A binder for this site on Nmag_1553, a UPF0146 protein from Halobacteria, faced a mixed chemical problem. Prolines, leucines and other nonpolar residues lay among carboxylates and arginines, so covering the greasy surface also meant accommodating charges that prefer water.

The target sequence: MGHIRRNRTTLTEILAAYDRLVEVGIGRRTDVAAALAERGCTVTATDIYDRDVPAGVRFVCDDIVDPNPSIYADADAIYARNLPPELHRPARDVARESGADLLFTTLGGDQPAIPVERRTIETGTVYVSQRS

The starting nanobody: QVQLVESGGALVQPGGSLRLSCAASGFTIRGYIMRWYRQAPGKEREWVAGIVVRRGVTSYEDSVEGRFTISRDDARNTVYLQMNSLKPEDTAVYYCAAVSVRDWGTENFYWGQGTQVTVSS

Numbering runs sequentially along each chain rather than by an antibody scheme. All structures and outcomes were computed, not measured, and real binding may differ. Each step was compared with the reference, the best design up to that point.

## Step 1: I33M

The binder's Ile33, in CDR1, rested against target Pro84 and Glu86. The I33M variant's predicted engagement intensified, and it became the reference. Methionine kept Pro84 and reached Leu87 instead of Glu86, a more nonpolar pairing that may have outweighed polar contacts lost elsewhere.

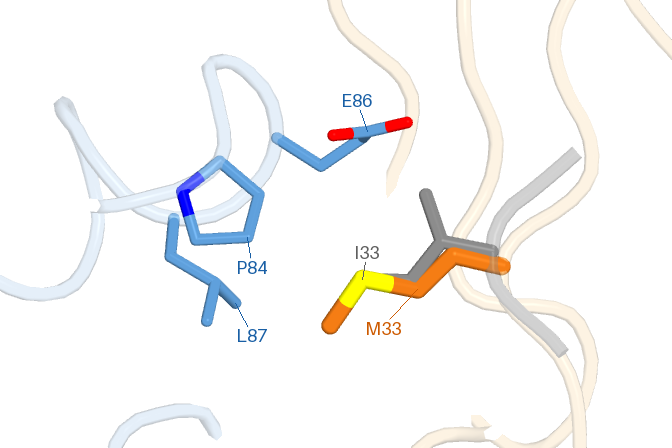
I33M is shown with the old side chain gray, the new one orange, and target Pro84, Glu86 and Leu87 blue. The close-ups each come from a single predicted structure, whose polar contacts are dashed; a bond that most other predictions lack is treated as absent in the text.

## Step 2: G105D

In CDR3, the backbone of Gly105 hydrogen-bonded to target Arg29 and Asn82. With G105D, modelled binding came out about equal to the reference, so glycine stayed. Aspartate only grazed those residues and Leu107, suggesting that the bonds were dispensable.

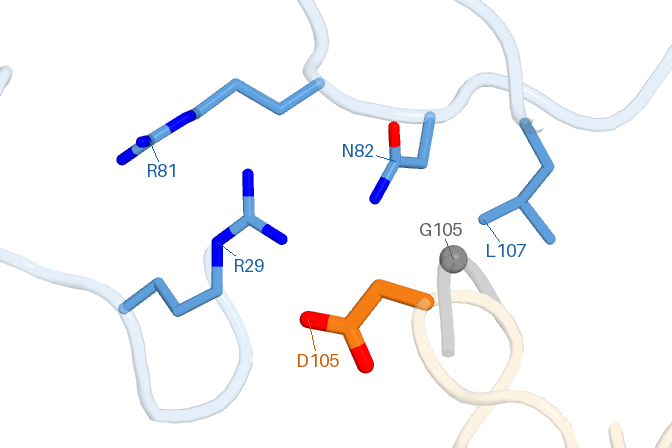
G105D is shown with target Arg29, Arg81, Asn82 and Leu107.

## Step 3: S59N

Ser59 in CDR2 touched target Glu86 and hydrogen-bonded to the Pro85 backbone. For S59N, computed affinity held steady, and serine was retained. Asparagine added a bond to target Arg89, perhaps offset by contacts lost at binder Met33 and Trp47.

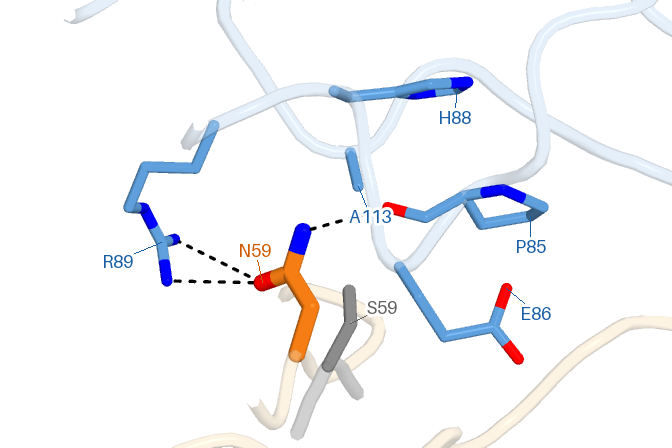
S59N is shown with target Pro85, Glu86 and Arg89.

## Step 4: R54Y

Arg54 in CDR2 formed a salt bridge with target Asp63. The R54Y variant was predicted to engage more strongly and became the reference. Tyrosine hydrogen-bonded to Asp63 and lay against target Val65, so its ring probably added nonpolar contact while still serving the carboxylate.

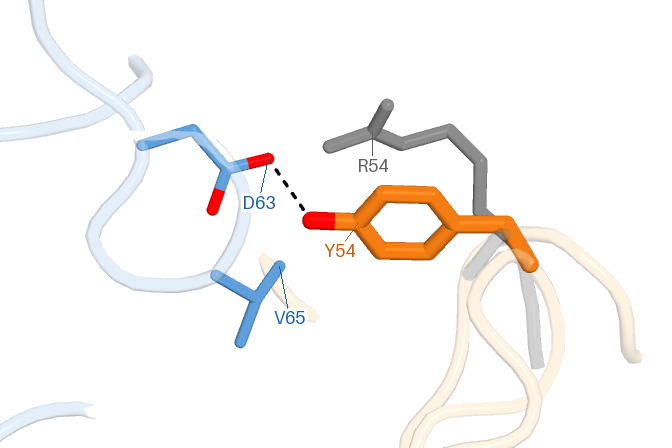
R54Y is shown with target Asp63 and Val65.

## Step 5: R35K

Arg35 in CDR1 bridged target Glu86 and Asp110. With R35K, modelled binding came out stronger, and the mutation was carried forward. Lysine paired with Glu86 alone, while binder Trp47 gained packing and a hydrogen bond there. The smaller cation may have let both settle around that glutamate.

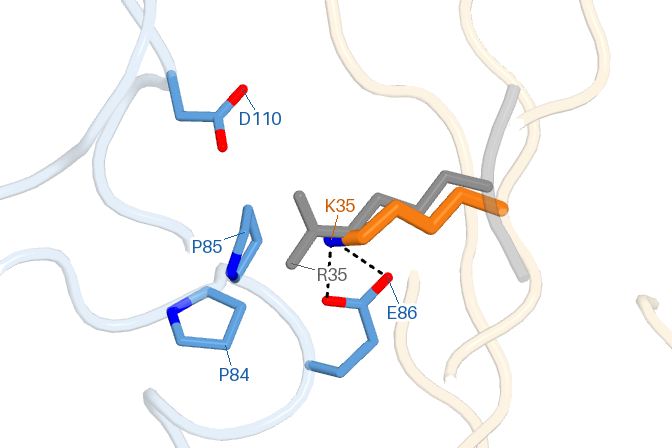
R35K is shown with target Pro84, Pro85, Glu86 and Asp110.

## Step 6: R102H

Arg102 in CDR3 lay against target Tyr49, its backbone bonded to target Arg51. For R102H, predicted affinity was essentially unchanged, and arginine stayed. Histidine preserved both contacts, which apparently did not require arginine's charge.

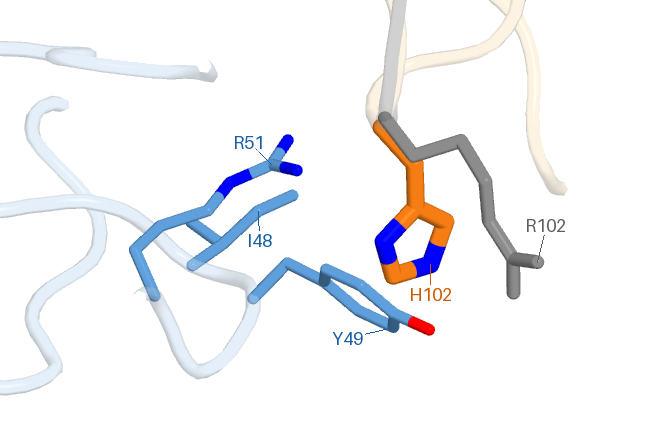
R102H is shown with target Ile48, Tyr49 and Arg51.

## Step 7: I51L

Ile51 in CDR2 scarcely reached target Glu86. The I51L variant's expected engagement remained steady, and the reference stood. Leucine was similarly remote, probably leaving the interface undisturbed.

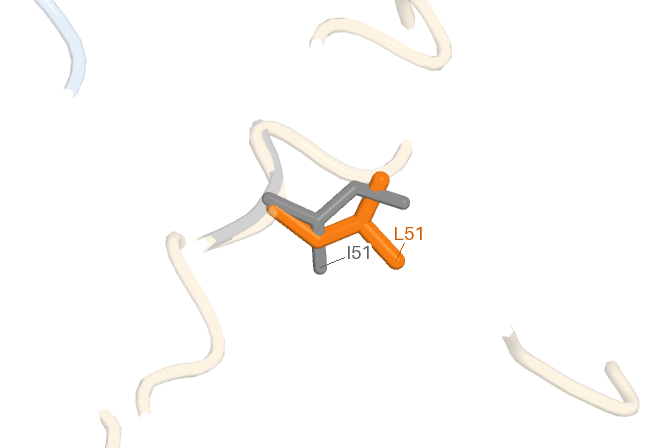
I51L is shown with no target residue near enough to draw.

## Step 8: S59Y

The binder's Ser59 now hydrogen-bonded to the backbone of target Glu86. With S59Y, computed binding came out far weaker, and the mutation was dropped. Tyrosine lost that bond and pressed against Glu86 and Pro90. Charged contacts shifted too, bringing binder Arg102 near target Arg51, which suggested that the bulky ring disturbed the fit.

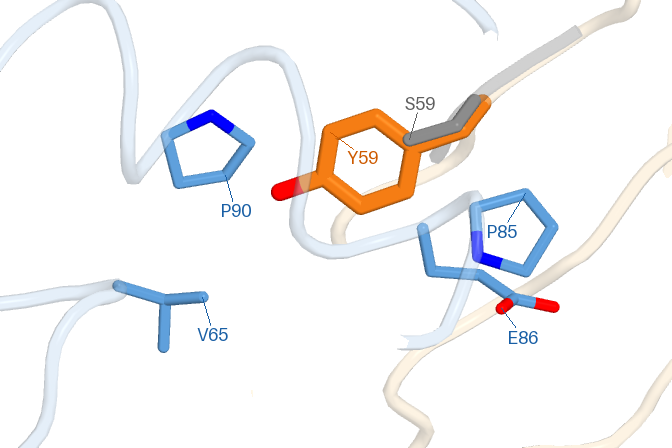
S59Y is shown with target Val65, Pro85, Glu86 and Pro90.

## Step 9: G50R

Gly50 in CDR2 made only glancing contact with target Glu86. For G50R, predicted affinity declined sharply, so glycine stayed. The variant could not be placed reliably on the target, leaving its contacts unknown. There may have been no room for arginine.

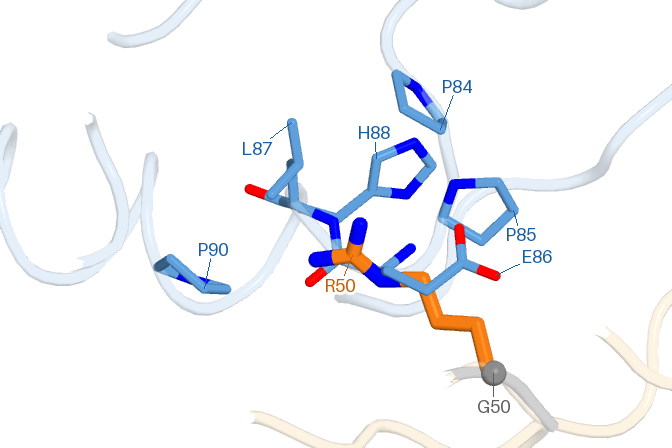
G50R is laid onto the earlier design's pose, with target Pro84 through His88 and Pro90.

## Step 10: M33I and S59G

Binder Met33 touched target Pro84 and Leu87, while binder Ser59 bonded to the Glu86 backbone. With M33I and S59G together, predicted engagement intensified, and both entered the reference. Isoleucine returned to Pro84 and Glu86, and glycine made no lasting contact. Removing the serine side chain may have eased the approach, but neither mutation was tested alone in this background.

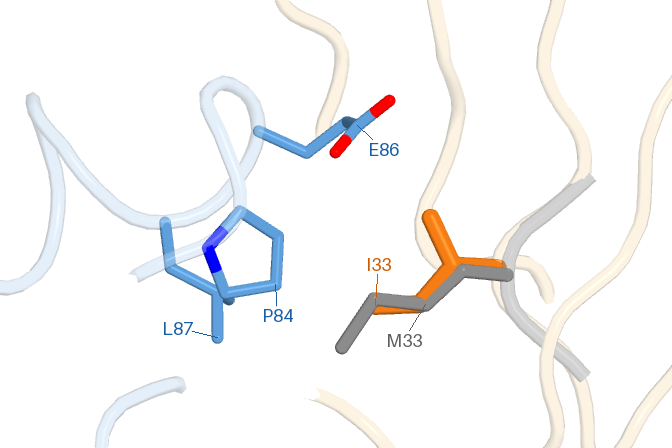
M33I is shown with target Pro84, Glu86 and Leu87.

## Step 11: K35R and S100D

Binder Lys35 paired with target Glu86, whereas Ser100 in CDR3 had no stable partner on the target. With K35R and S100D, modelled binding came out weaker, and neither was kept. Arginine bridged Glu86 and Asp110, and aspartate found no partner. These contacts did not explain the decline.

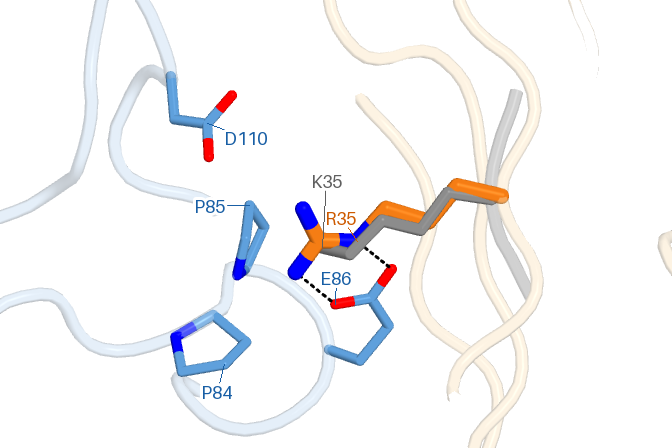
K35R is shown with target Pro84, Pro85, Glu86 and Asp110.

## Step 12: K35R

The binder's Lys35, paired with target Glu86, was next mutated alone. For K35R, computed affinity fell steeply, and lysine stayed. Arginine again added a salt bridge to target Asp110, so fit probably mattered more than extra ion pairing. By comparison, S100D appeared to have softened the previous loss.

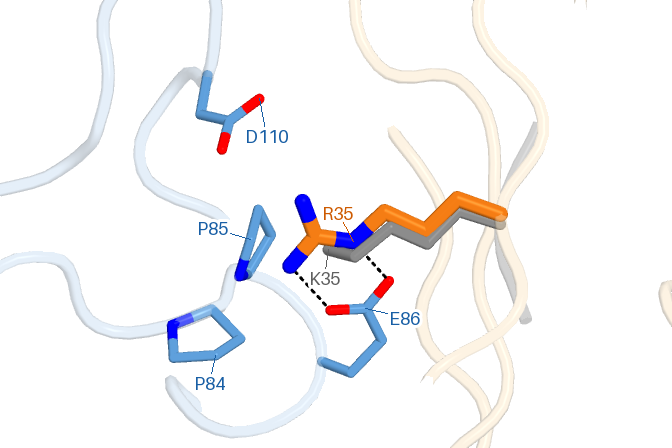
K35R appears beside target Pro84, Pro85, Glu86 and Asp110.

## Step 13: T106R

Thr106 in CDR3 brushed target Arg29 and Leu107. The T106R variant's predicted engagement faded, and it was set aside. Arginine lay along target Leu107 and Gly108, bonding to the latter's backbone, while binder Gly105 lost its hydrogen bonds. Step 2 had tolerated that loss, so positive charge near Arg29 may have contributed.

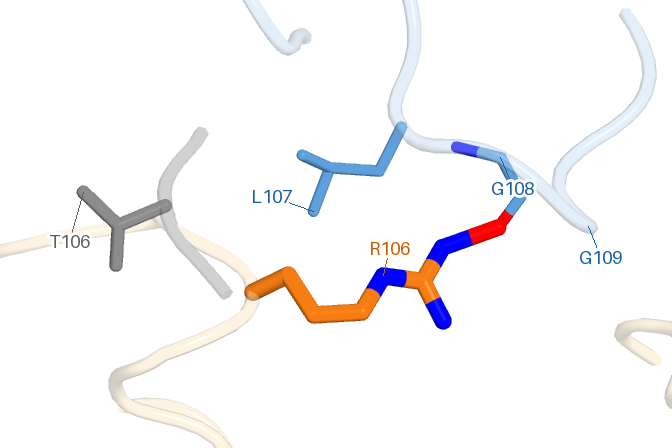
T106R is shown with target Leu107, Gly108 and Gly109, the old binder laid onto the new pose.

## Step 14: Y54W

The binder's Tyr54 hydrogen-bonded to target Asp63. With Y54W, expected binding came out level with the reference, which kept tyrosine. Tryptophan maintained the bond and reached target Ile48, suggesting that either aromatic donor suited the position.

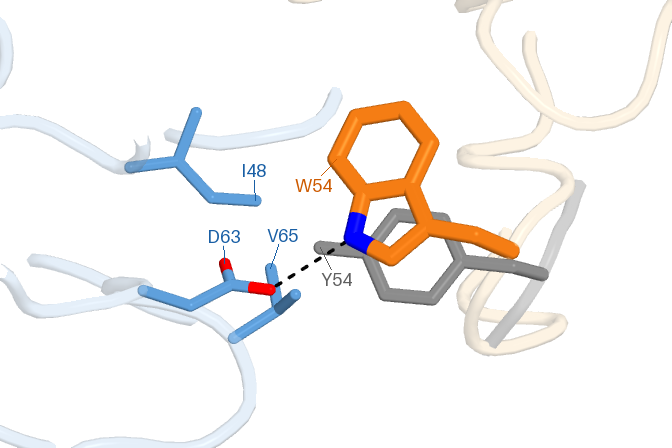
Y54W is shown with target Ile48, Asp63 and Val65.

## Step 15: I33R

The binder's Ile33 sat against target Pro84 and Glu86. For I33R, modelled affinity declined, and isoleucine remained. Arginine kept both contacts and added a salt bridge to Glu86. With binder Lys35 already there, another cation may not have repaid the cost of shedding water.

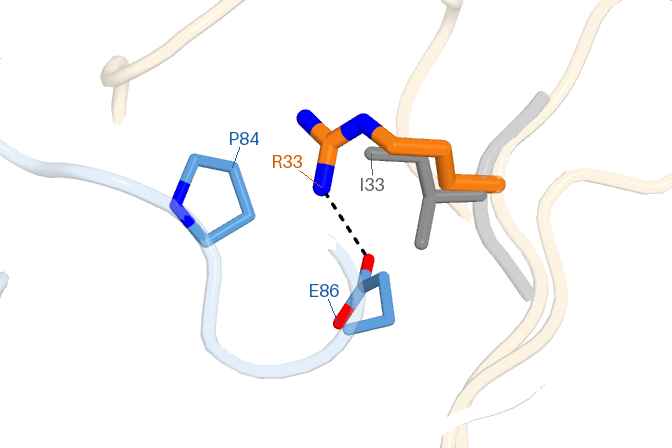
I33R is shown with target Pro84 and Glu86.

## Step 16: G105T and T106M

Binder Gly105 bonded to target Arg29 and Asn82, and its neighbour Thr106 grazed Arg29 and Leu107. The G105T and T106M variant's predicted engagement remained steady, and neither mutation was adopted. Threonine lost the backbone bonds, while methionine settled against Leu107. The changes may have cancelled or mattered little.

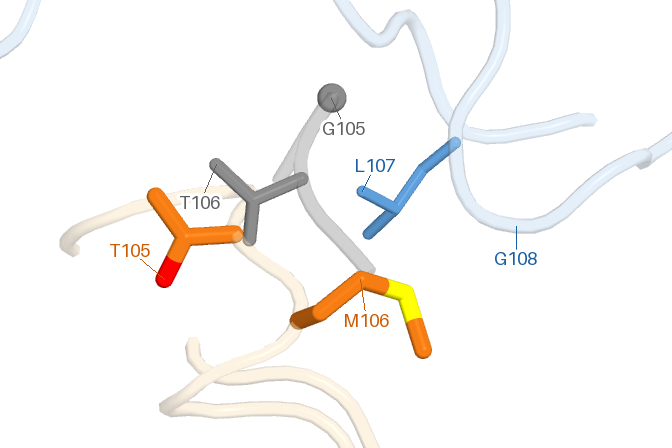
G105T and T106M are shown with target Leu107 and Gly108, the old binder laid onto the new pose.

## Step 17: R102W

The binder's Arg102 still touched target Tyr49 and bonded through its backbone to Arg51. With R102W, computed binding came out about equal, and the reference stood. Tryptophan, like histidine, kept both contacts, implying a tolerant position.

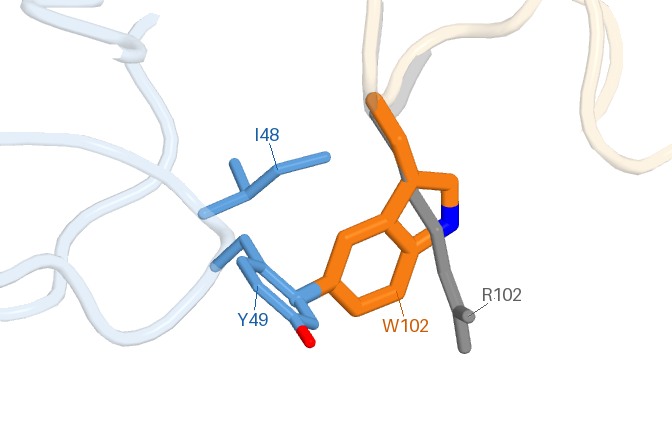
R102W is shown with target Ile48 and Tyr49.

## What the predictions favored

The best design came from step 10. It carried R35K, R54Y and S59G, was confidently modelled at the interface, and was predicted to bind far better than the starting nanobody.

Its sequence: QVQLVESGGALVQPGGSLRLSCAASGFTIRGYIMKWYRQAPGKEREWVAGIVVYRGVTGYEDSVEGRFTISRDDARNTVYLQMNSLKPEDTAVYYCAAVSVRDWGTENFYWGQGTQVTVSS

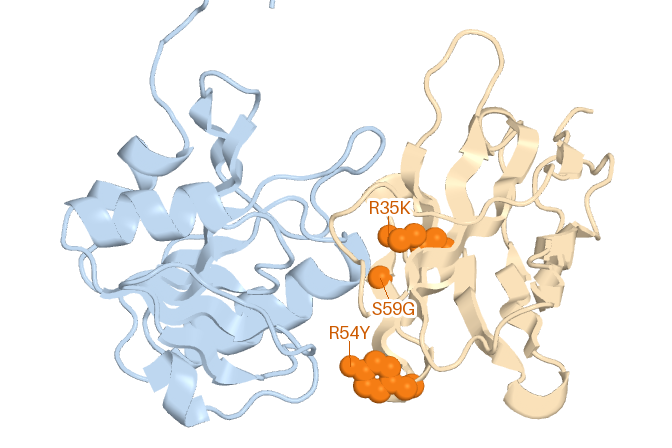
The final complex is shown with the target pale blue, the binder pale orange, and side chains that differ from the start as orange spheres.

The predictions favored a close fit around target Glu86, with lysine at binder position 35, Trp47 alongside, and a nonpolar residue at 33. At binder position 54, they preferred an aromatic hydrogen-bond donor facing target Asp63, while 102 accepted several side chains able to lie against target Tyr49. Binder Trp104 spread over target Val24, Gly25, Asn82 to Pro84 and Leu87, and binder Val57, Val101 and Phe109 covered target Val65, Ile48 and Leu107, respectively. None of these, nor Trp47, was tested by mutation.

The predictions disfavored bulk at binder positions 50 and 59, where the best design had glycine, and arginine at 33, 35 and 106. Around Glu86, an additional salt bridge was not enough to improve expected binding.